# Computed mutation series for a nanobody against a perlucin-like protein

The target is perlucin-like protein from the oyster *Saccostrea cucullata*; the chain shown may be a single domain of it. The binder is a nanobody of 118 residues. Both chains are numbered sequentially as shown, so the nanobody numbers do not follow an antibody scheme.

Target sequence: MFGNDKRTWFESKVVCNTKNAYLAKVETPRENDWIIQQLFALNKGLHWMGGNTLRKVGDWNWESTNEKIGYTFFHPTEPNSPTSERCLCYFTDDKNAFYWGDFQCSAKLSYICERDN

Binder starting sequence: QVQLQESGGGLVQAGGSLRLSCAASGTTDGILIMGWYRQAPGKERELVAGITNLGGTRYADSVKSRFTISRDNAKNTVYLQMNSLKPEDTAVYYCAAFVSGYRPTFYWGQGTQVTVSS

A model of the two together, with the target as the first chain:
């Protein structure tokens, strides 16, 4: 599920929860590839997902499960602001390629909700 | 590595049609998106059309309804059907492939000239 309205990371978490969902957790390359293909086809910009370091700077965890993030897809220059950019998003470069990046959690972006069965 | 070979460019009168082809070879397993960009003199390179492995498509507003992108998955080839061509479509057209892999990588073809005369 893709949220089109721009929200902070915290607001996006709440919105996903009201839909019986949560900010997306991306654990496999297949899952990542699927999301990138949707974002590309929909001409979508930056999107929040559930990764964050809010419990401890430098420790990336998925909000929905509190599990440490194992699979990553960061741009080579990311993460680059560990104390101020603590929430994970998809972003695009000037070639329309998609990557993960760390952003200030207060930024208002679109967002991705995931739902279990 | 991925190699991209373009074909089908040329000179055409306004209102005419061209079909571009781009064949991918090499280590093509990780190609997630293929598409066409164009660059006119003095302008930045812009996305014209793209297609994903799942068949999702994206078009620049300036070419919607006139251009159609398609792919042949068996041949790792994408096509751009360009109808109702206008002089402003004149540009070098580049095939591109986005490979997700371990490091996301963008590959480019050499470019093919499309010239639309009035």

The structures are predicted, and each ranking rests on interface scores computed from them; nothing here is measured. Whether any of these designs really binds is unknown.

The modelled site on the target combines a helical stretch (D33, W34, I36, Q37, Q38, F40, A41), a strand (N96, A97, F98) and loop residues N43, F73 and K95. It offers greasy and aromatic surface, several amides, an acid at D33 and a base at K95.

In the starting design, CDR1 of the binder places L32 against target D33, I36 and Q37, and I33 against F40. In CDR2, T52 and L54 rest against Q37, the backbones of N53 and L54 hydrogen-bond to Q37, and R58 contacts F40 and N43 while hydrogen-bonding to N43 and N96. In CDR3, S100 hydrogen-bonds to D33 and touches F73, P104 meets F73 and Y99, and F106 covers K95 and A97. From the framework, Y37 hydrogen-bonds to the backbone of K95, L47 touches F40 and W108 touches K95.

Each mutant is compared with the baseline, the best design so far. A mutant that ranks better becomes the new baseline; otherwise the baseline stands.

## 1. G56K/G101I

The mutant G56K (CDR2) with G101I (CDR3) ranks worse, and the baseline stands. Before the change, G56 only grazes target A41 and G101 only grazes F73. Afterwards the model settles on no reliable placement, so no new contacts can be read. Two glycines gain large side chains at once, which may crowd the interface, but the two effects cannot be separated.

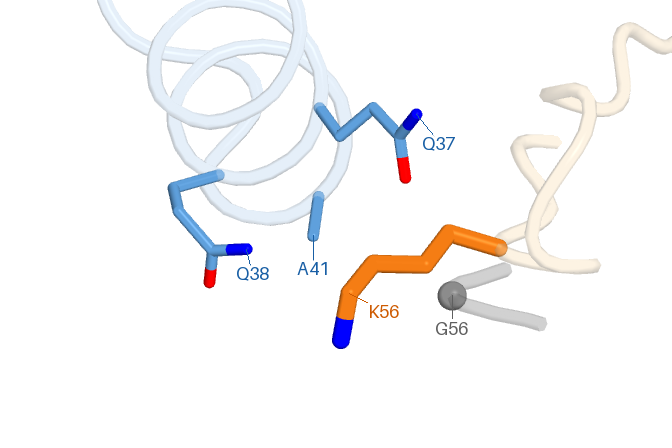
Close-up of G56K near target Q37, Q38 and A41, with the old side chain in gray, the new one in orange and the target's residues in blue. In every panel, a dashed line is a polar contact in that particular model; a bond that most other predictions lack is treated as absent in the text.

## 2. L32F

With L32F in CDR1, computed binding goes down by a large margin, so the baseline is kept. L32 sits against target D33, I36 and Q37; with F32 the predicted placement is no longer trustworthy. The likely problem is size, since phenylalanine is bulkier than leucine in a spot already in close contact.

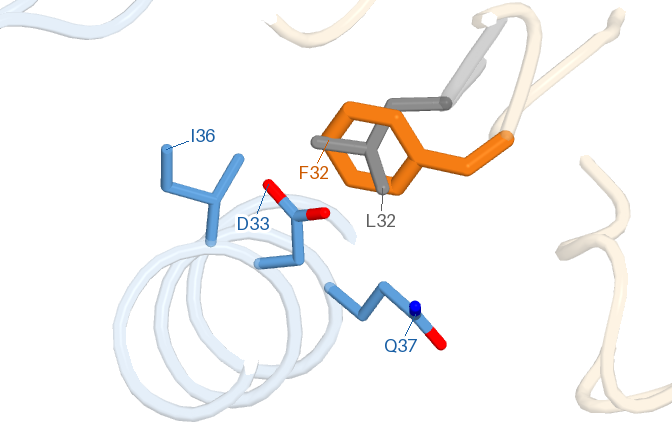
Close-up of L32F near target D33, I36 and Q37.

## 3. L54D

The CDR2 mutation L54D ranks far worse and is not carried forward. L54 touches target Q37 with its side chain and hydrogen-bonds to it through its backbone. D54 leaves the model without a dependable pose. Swapping a greasy side chain for a charged one probably costs the contact with Q37.

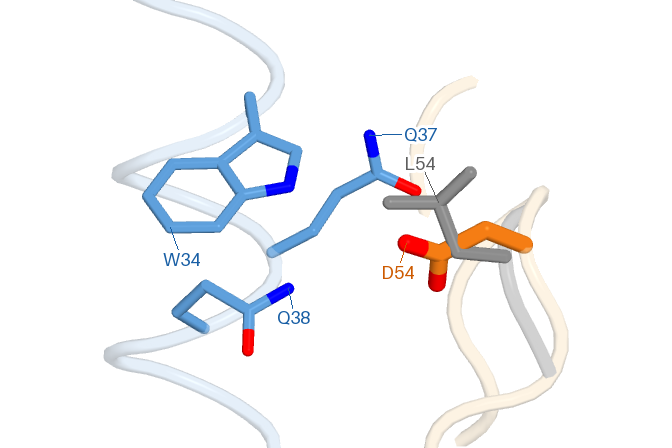
Close-up of L54D, with the variant laid onto the earlier design's pose, near target W34, Q37 and Q38.

## 4. R58H

R58H, also in CDR2, ranks worse; the baseline is unchanged. R58 rests against target F40 and N43 and hydrogen-bonds to N43 and N96. No confident arrangement replaces these contacts. Histidine is shorter than arginine, so it may not reach both asparagines.

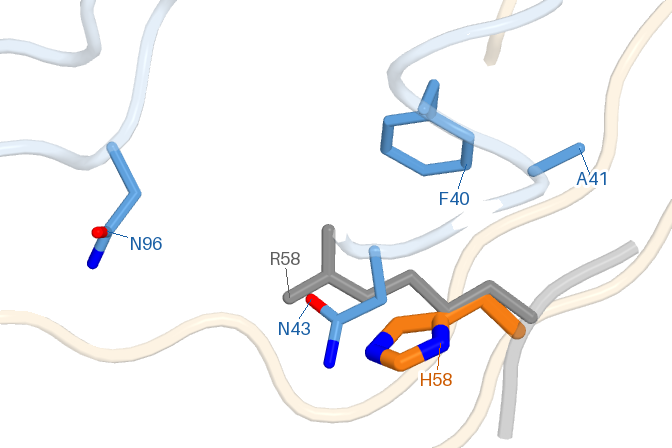
Close-up of R58H near target F40, A41, N43 and N96.

## 5. I33F

For I33F in CDR1, the ranking is far worse, and I33 stays. I33 lies against target F40, while the mutant's position on the target cannot be predicted with confidence. Two aromatic rings can pair well, so the result suggests that the extra bulk is what fails to fit.

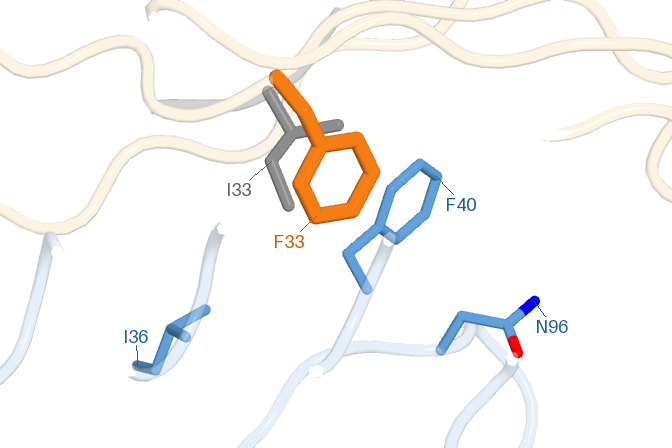
Close-up of I33F near target I36, F40 and N96.

## 6. G56L

G56L, a single mutation in CDR2, ranks better and becomes the new baseline. G56 merely grazes target A41, whereas L56 rests against both Q37 and A41. Elsewhere, T52 gains a hydrogen bond to Q37, R58 touches N96 and the binder's F98 touches F73. A greasy side chain plausibly suits the surface around A41.

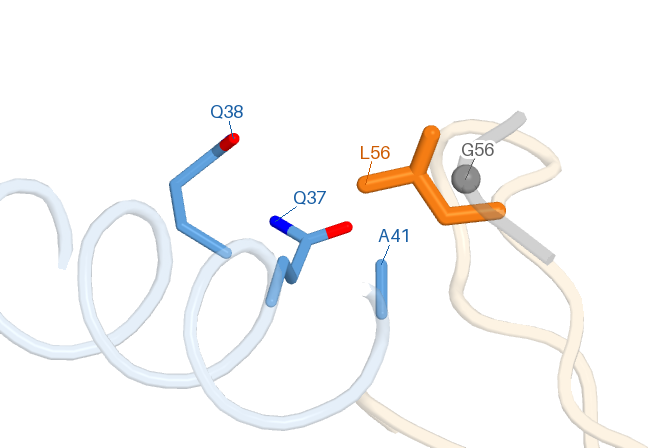
Close-up of G56L near target Q37, Q38 and A41.

## 7. L32E/T52R

The mutant L32E (CDR1) with T52R (CDR2) ranks far worse, leaving the baseline in place. L32 contacts target D33, I36 and Q37; T52 hydrogen-bonds to Q37 and touches Q37 and F40. Neither new residue has a reliable modelled position. E32 would bring a negative charge towards acidic D33, a probable penalty, though T52R may contribute as much.

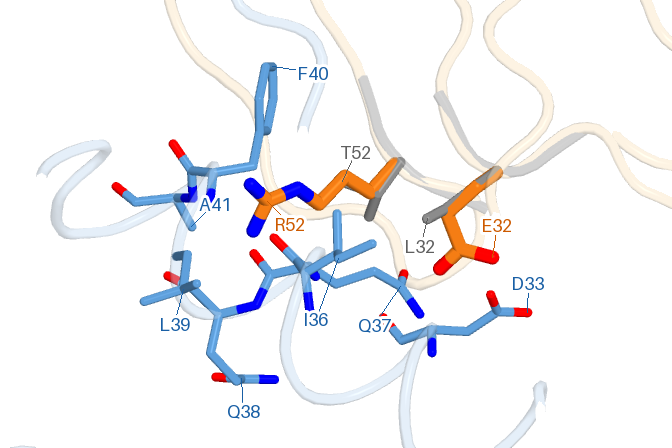
Close-up of T52R and L32E, with the variant laid onto the earlier design's pose, near target D33, I36, Q37, Q38, L39, F40 and A41.

## 8. R58Y/P104Q

R58Y in CDR2 together with P104Q in CDR3 ranks worse, so neither is kept. Y58 still touches target F40 but loses R58's contact and hydrogen bond with N96. Q104 keeps P104's contacts with F73 and Y99, adds A97 and hydrogen-bonds to the backbone of the target's F98. L56 shifts from Q37 to Q38, and the binder's F98 and S100 both leave F73. The lost polar contact with N96 may outweigh the gains, but the pair is not separated.

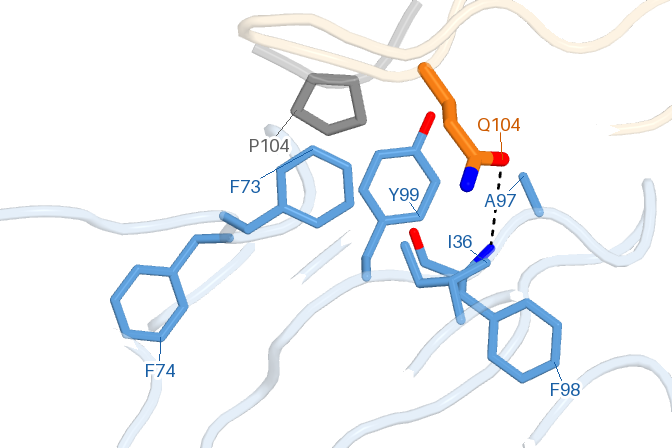
Close-up of P104Q near target I36, F73, F74, A97, F98 and Y99.

## 9. I33F

I33F is tried again, now on the baseline that carries L56, and it again ranks far worse. I33 rests against target F40 as before, and the mutant once more lacks a confident placement. The added L56 does not rescue the larger ring, which fits the idea that space beside F40 is limited.

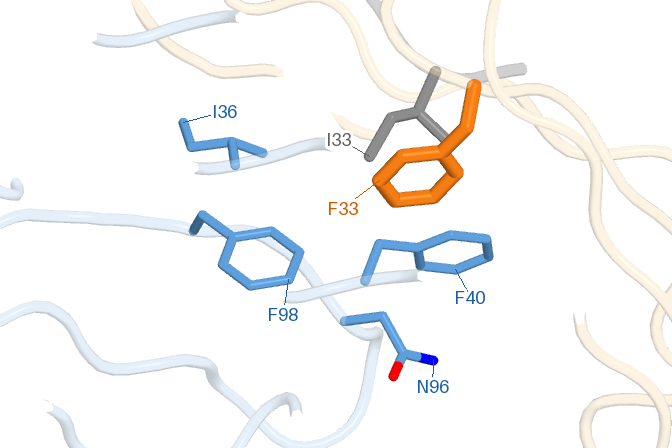
Close-up of I33F near target I36, F40, N96 and F98.

## 10. R58S/Y102N/F106L

The triple mutant R58S (CDR2), Y102N and F106L (both CDR3) ranks worse, and the baseline stands. S58 keeps target F40 but loses N96. N102 holds none of Y102's contacts with P29 and Y71, and L106 keeps A97 but not K95. The hydrogen bonds of Y37 to the K95 backbone and of G101's backbone to Y71 also vanish, while P104's backbone gains one to Y99. Smaller side chains probably cover less of the target, though no single mutation can be blamed.

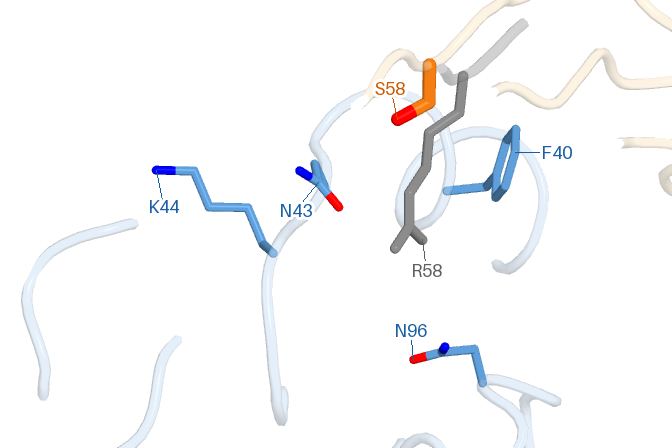
Close-up of R58S near target F40, N43, K44 and N96.

## 11. T52H

T52H in CDR2 sends computed binding down by a wide margin; T52 remains in the baseline. T52 hydrogen-bonds to target Q37 and touches both Q37 and F40. With H52, no pose can be trusted. Histidine can also hydrogen-bond, so its larger size is the more likely obstacle.

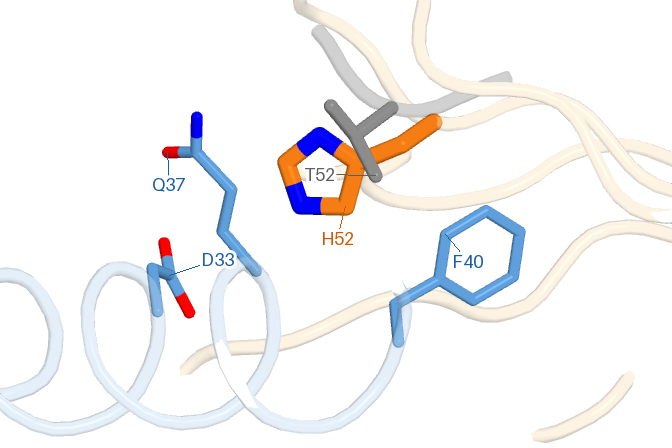
Close-up of T52H near target D33, Q37 and F40.

## 12. L56I/S100A/Y102S

L56I in CDR2 with S100A and Y102S in CDR3 ranks worse and is set aside. I56 keeps L56's contacts with target Q37 and A41. A100 still touches F73 but loses S100's hydrogen bond to D33, and S102 only grazes Y71 and T72 where Y102 rested against P29 and Y71. L54's backbone bond to Q37 disappears as well. Loss of polar contact with D33 is a plausible factor, not an isolated one.

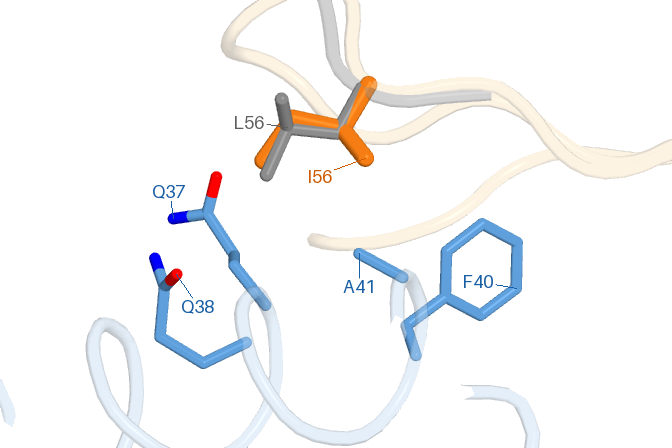
Close-up of L56I near target Q37, Q38, F40 and A41.

## 13. N53T/T105F

N53T in CDR2 with T105F in CDR3 ranks better, and both enter the baseline. N53 only grazes target Q37 here; T53 hydrogen-bonds to it through both backbone and side chain. Position 105 has no lasting target contact before or after. The new bonds to Q37 may account for the gain, but a contribution from F105 cannot be excluded.

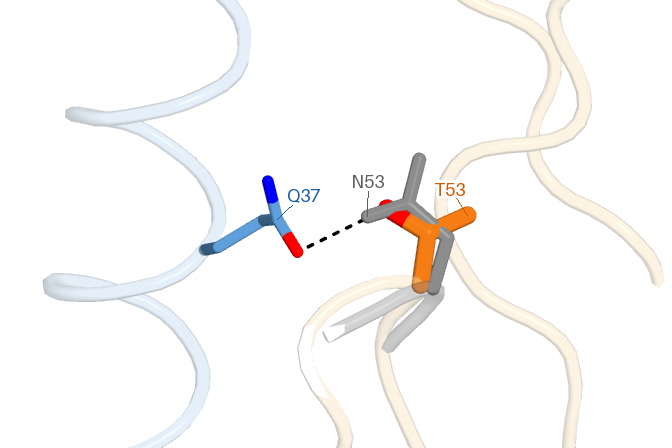
Close-up of N53T near target Q37.

## 14. F106K

F106K in CDR3 ranks worse on its own, and F106 is retained. F106 covers target K95 and A97, whereas K106 has no steady partner. Y37 exchanges its hydrogen bond to the K95 backbone for one to N96, while L32 loses I36 and L56 loses Q37. Replacing an aromatic ring with a charged chain likely gives up greasy contact.

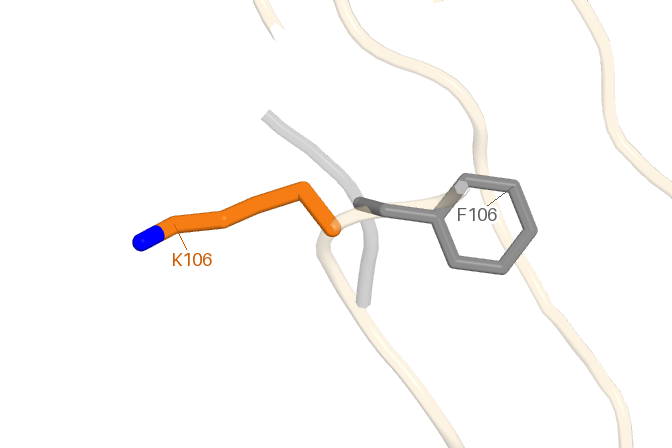
Close-up of F106K, with the old binder laid onto the new pose; no target residue is close enough to be drawn.

## 15. R103G/P104Y/F106K

The CDR3 triple mutant R103G/P104Y/F106K ranks better, and all three mutations join the baseline. R103 only grazes target F73; G103 forms a backbone-to-backbone hydrogen bond with the target's F98. Y104 trades P104's contacts with F73, F74 and Y99 for A97, the residue F106 gives up. K106 again has no steady contact, but F105 now reaches F40. These new contacts may compensate for losing F106, though their shares are unresolved.

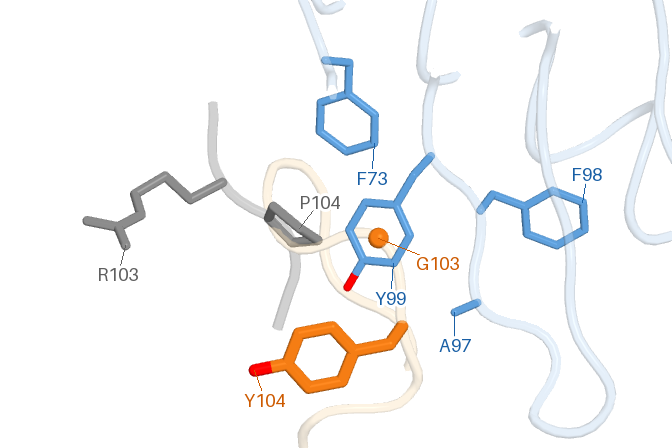
Close-up of P104Y and R103G, with the old binder laid onto the new pose, near target F73, A97, F98 and Y99.

## 16. S100D/Y102K

S100D with Y102K, both in CDR3, ranks far worse, and the baseline stands. S100 hydrogen-bonds to target D33, while D100 sets a second negative charge close to it. Residue 102 only grazes F73 in either form, and R58 loses its hydrogen bond to the F40 backbone. Repulsion between the two acids is the likeliest cause, although Y102K is not tested alone.

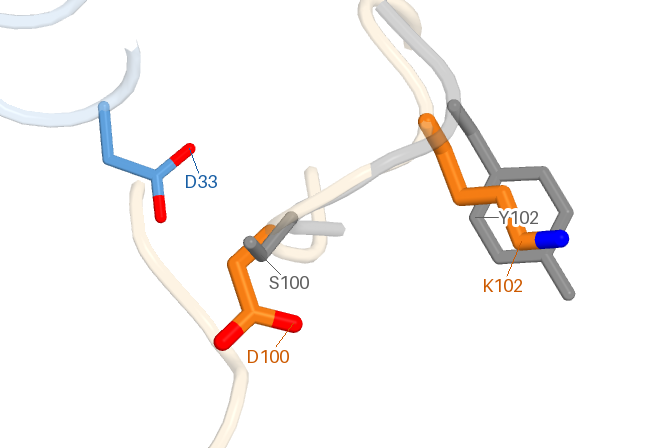
Close-up of S100D and Y102K near target D33.

## 17. L56F/G103D

L56F in CDR2 with G103D in CDR3 ranks far worse, so neither is adopted. F56 keeps target Q38 and A41; D103 keeps the backbone bond to the target's F98 and adds contact with F73. The losses lie elsewhere: hydrogen bonds from T52 and L54's backbone to Q37, and from R58 to the F40 backbone. The larger side chains may disturb CDR2, but the contacts do not show which mutation matters.

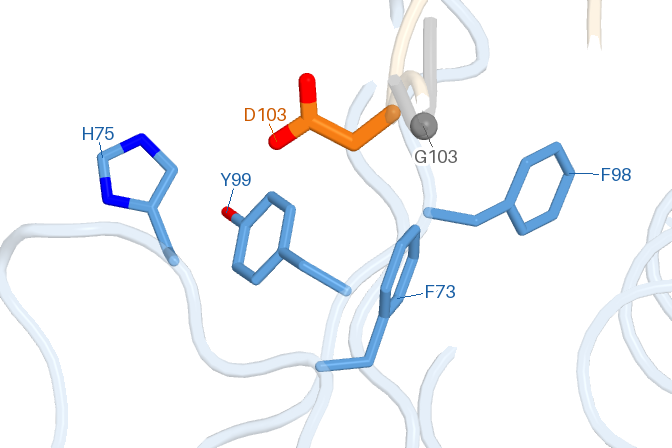
Close-up of G103D near target F73, H75, F98 and Y99.

## 18. L54F/G101V

L54F in CDR2 with G101V in CDR3 ranks worse, and the baseline is unchanged. F54 keeps both of L54's interactions with target Q37 and adds W34. V101 still grazes F73 but no longer D33. L32 gains I36, while R58 loses its bond to the F40 backbone. These mixed changes do not clearly explain the drop.

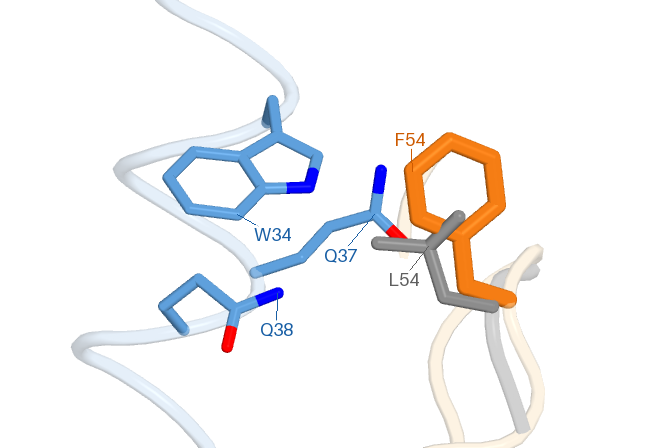
Close-up of L54F near target W34, Q37 and Q38.

## Overall best design

The best design is the mutant from section 15, carrying N53T, G56L, R103G, P104Y, T105F and F106K. It ranks far better than the starting design, with a confident predicted interface.

Final binder sequence: QVQLQESGGGLVQAGGSLRLSCAASGTTDGILIMGWYRQAPGKERELVAGITTLGLTRYADSVKSRFTISRDNAKNTVYLQMNSLKPEDTAVYYCAAFVSGYGYFKYWGQGTQVTVSS

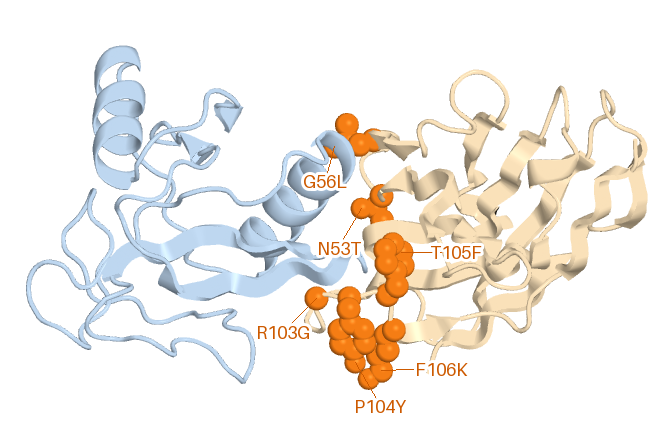
The whole final complex, with the target in pale blue, the binder in pale orange and the side chains that differ from the start as orange spheres.

## What this target wants from a binder

The predictions favor a compact, mostly uncharged CDR1 and CDR2 surface over the target's helix. L32 and I33 should stay greasy and no larger: phenylalanine ranks far worse at both. T52 suits Q37 as a small hydroxyl residue, and histidine there ranks far worse. At 54, leucine is favored; aspartate alone fails badly, while the case against phenylalanine is blurred by G101V. Leucine at 56 is the clearest gain, being the one improvement from a single mutation. Lysine, isoleucine and phenylalanine there appear only in mutants that rank worse, always with other changes. Threonine at 53 is promising for its bonds to Q37, but it arrives with T105F.

Arginine at 58 should remain, to reach F40, N43 and N96. Histidine alone ranks worse, and tyrosine and serine fare no better in combination. S100 offers D33 a neutral hydrogen-bonding partner; an acid there is best avoided, and alanine is doubtful.

The rest of CDR3 depends on context. Glycine at 103, tyrosine at 104 and lysine at 106 are favored together, yet F106K alone ranks worse, so they are best treated as a set. Larger residues at 101 and replacements of Y102 never appear in a better-ranked mutant, but none is tested alone.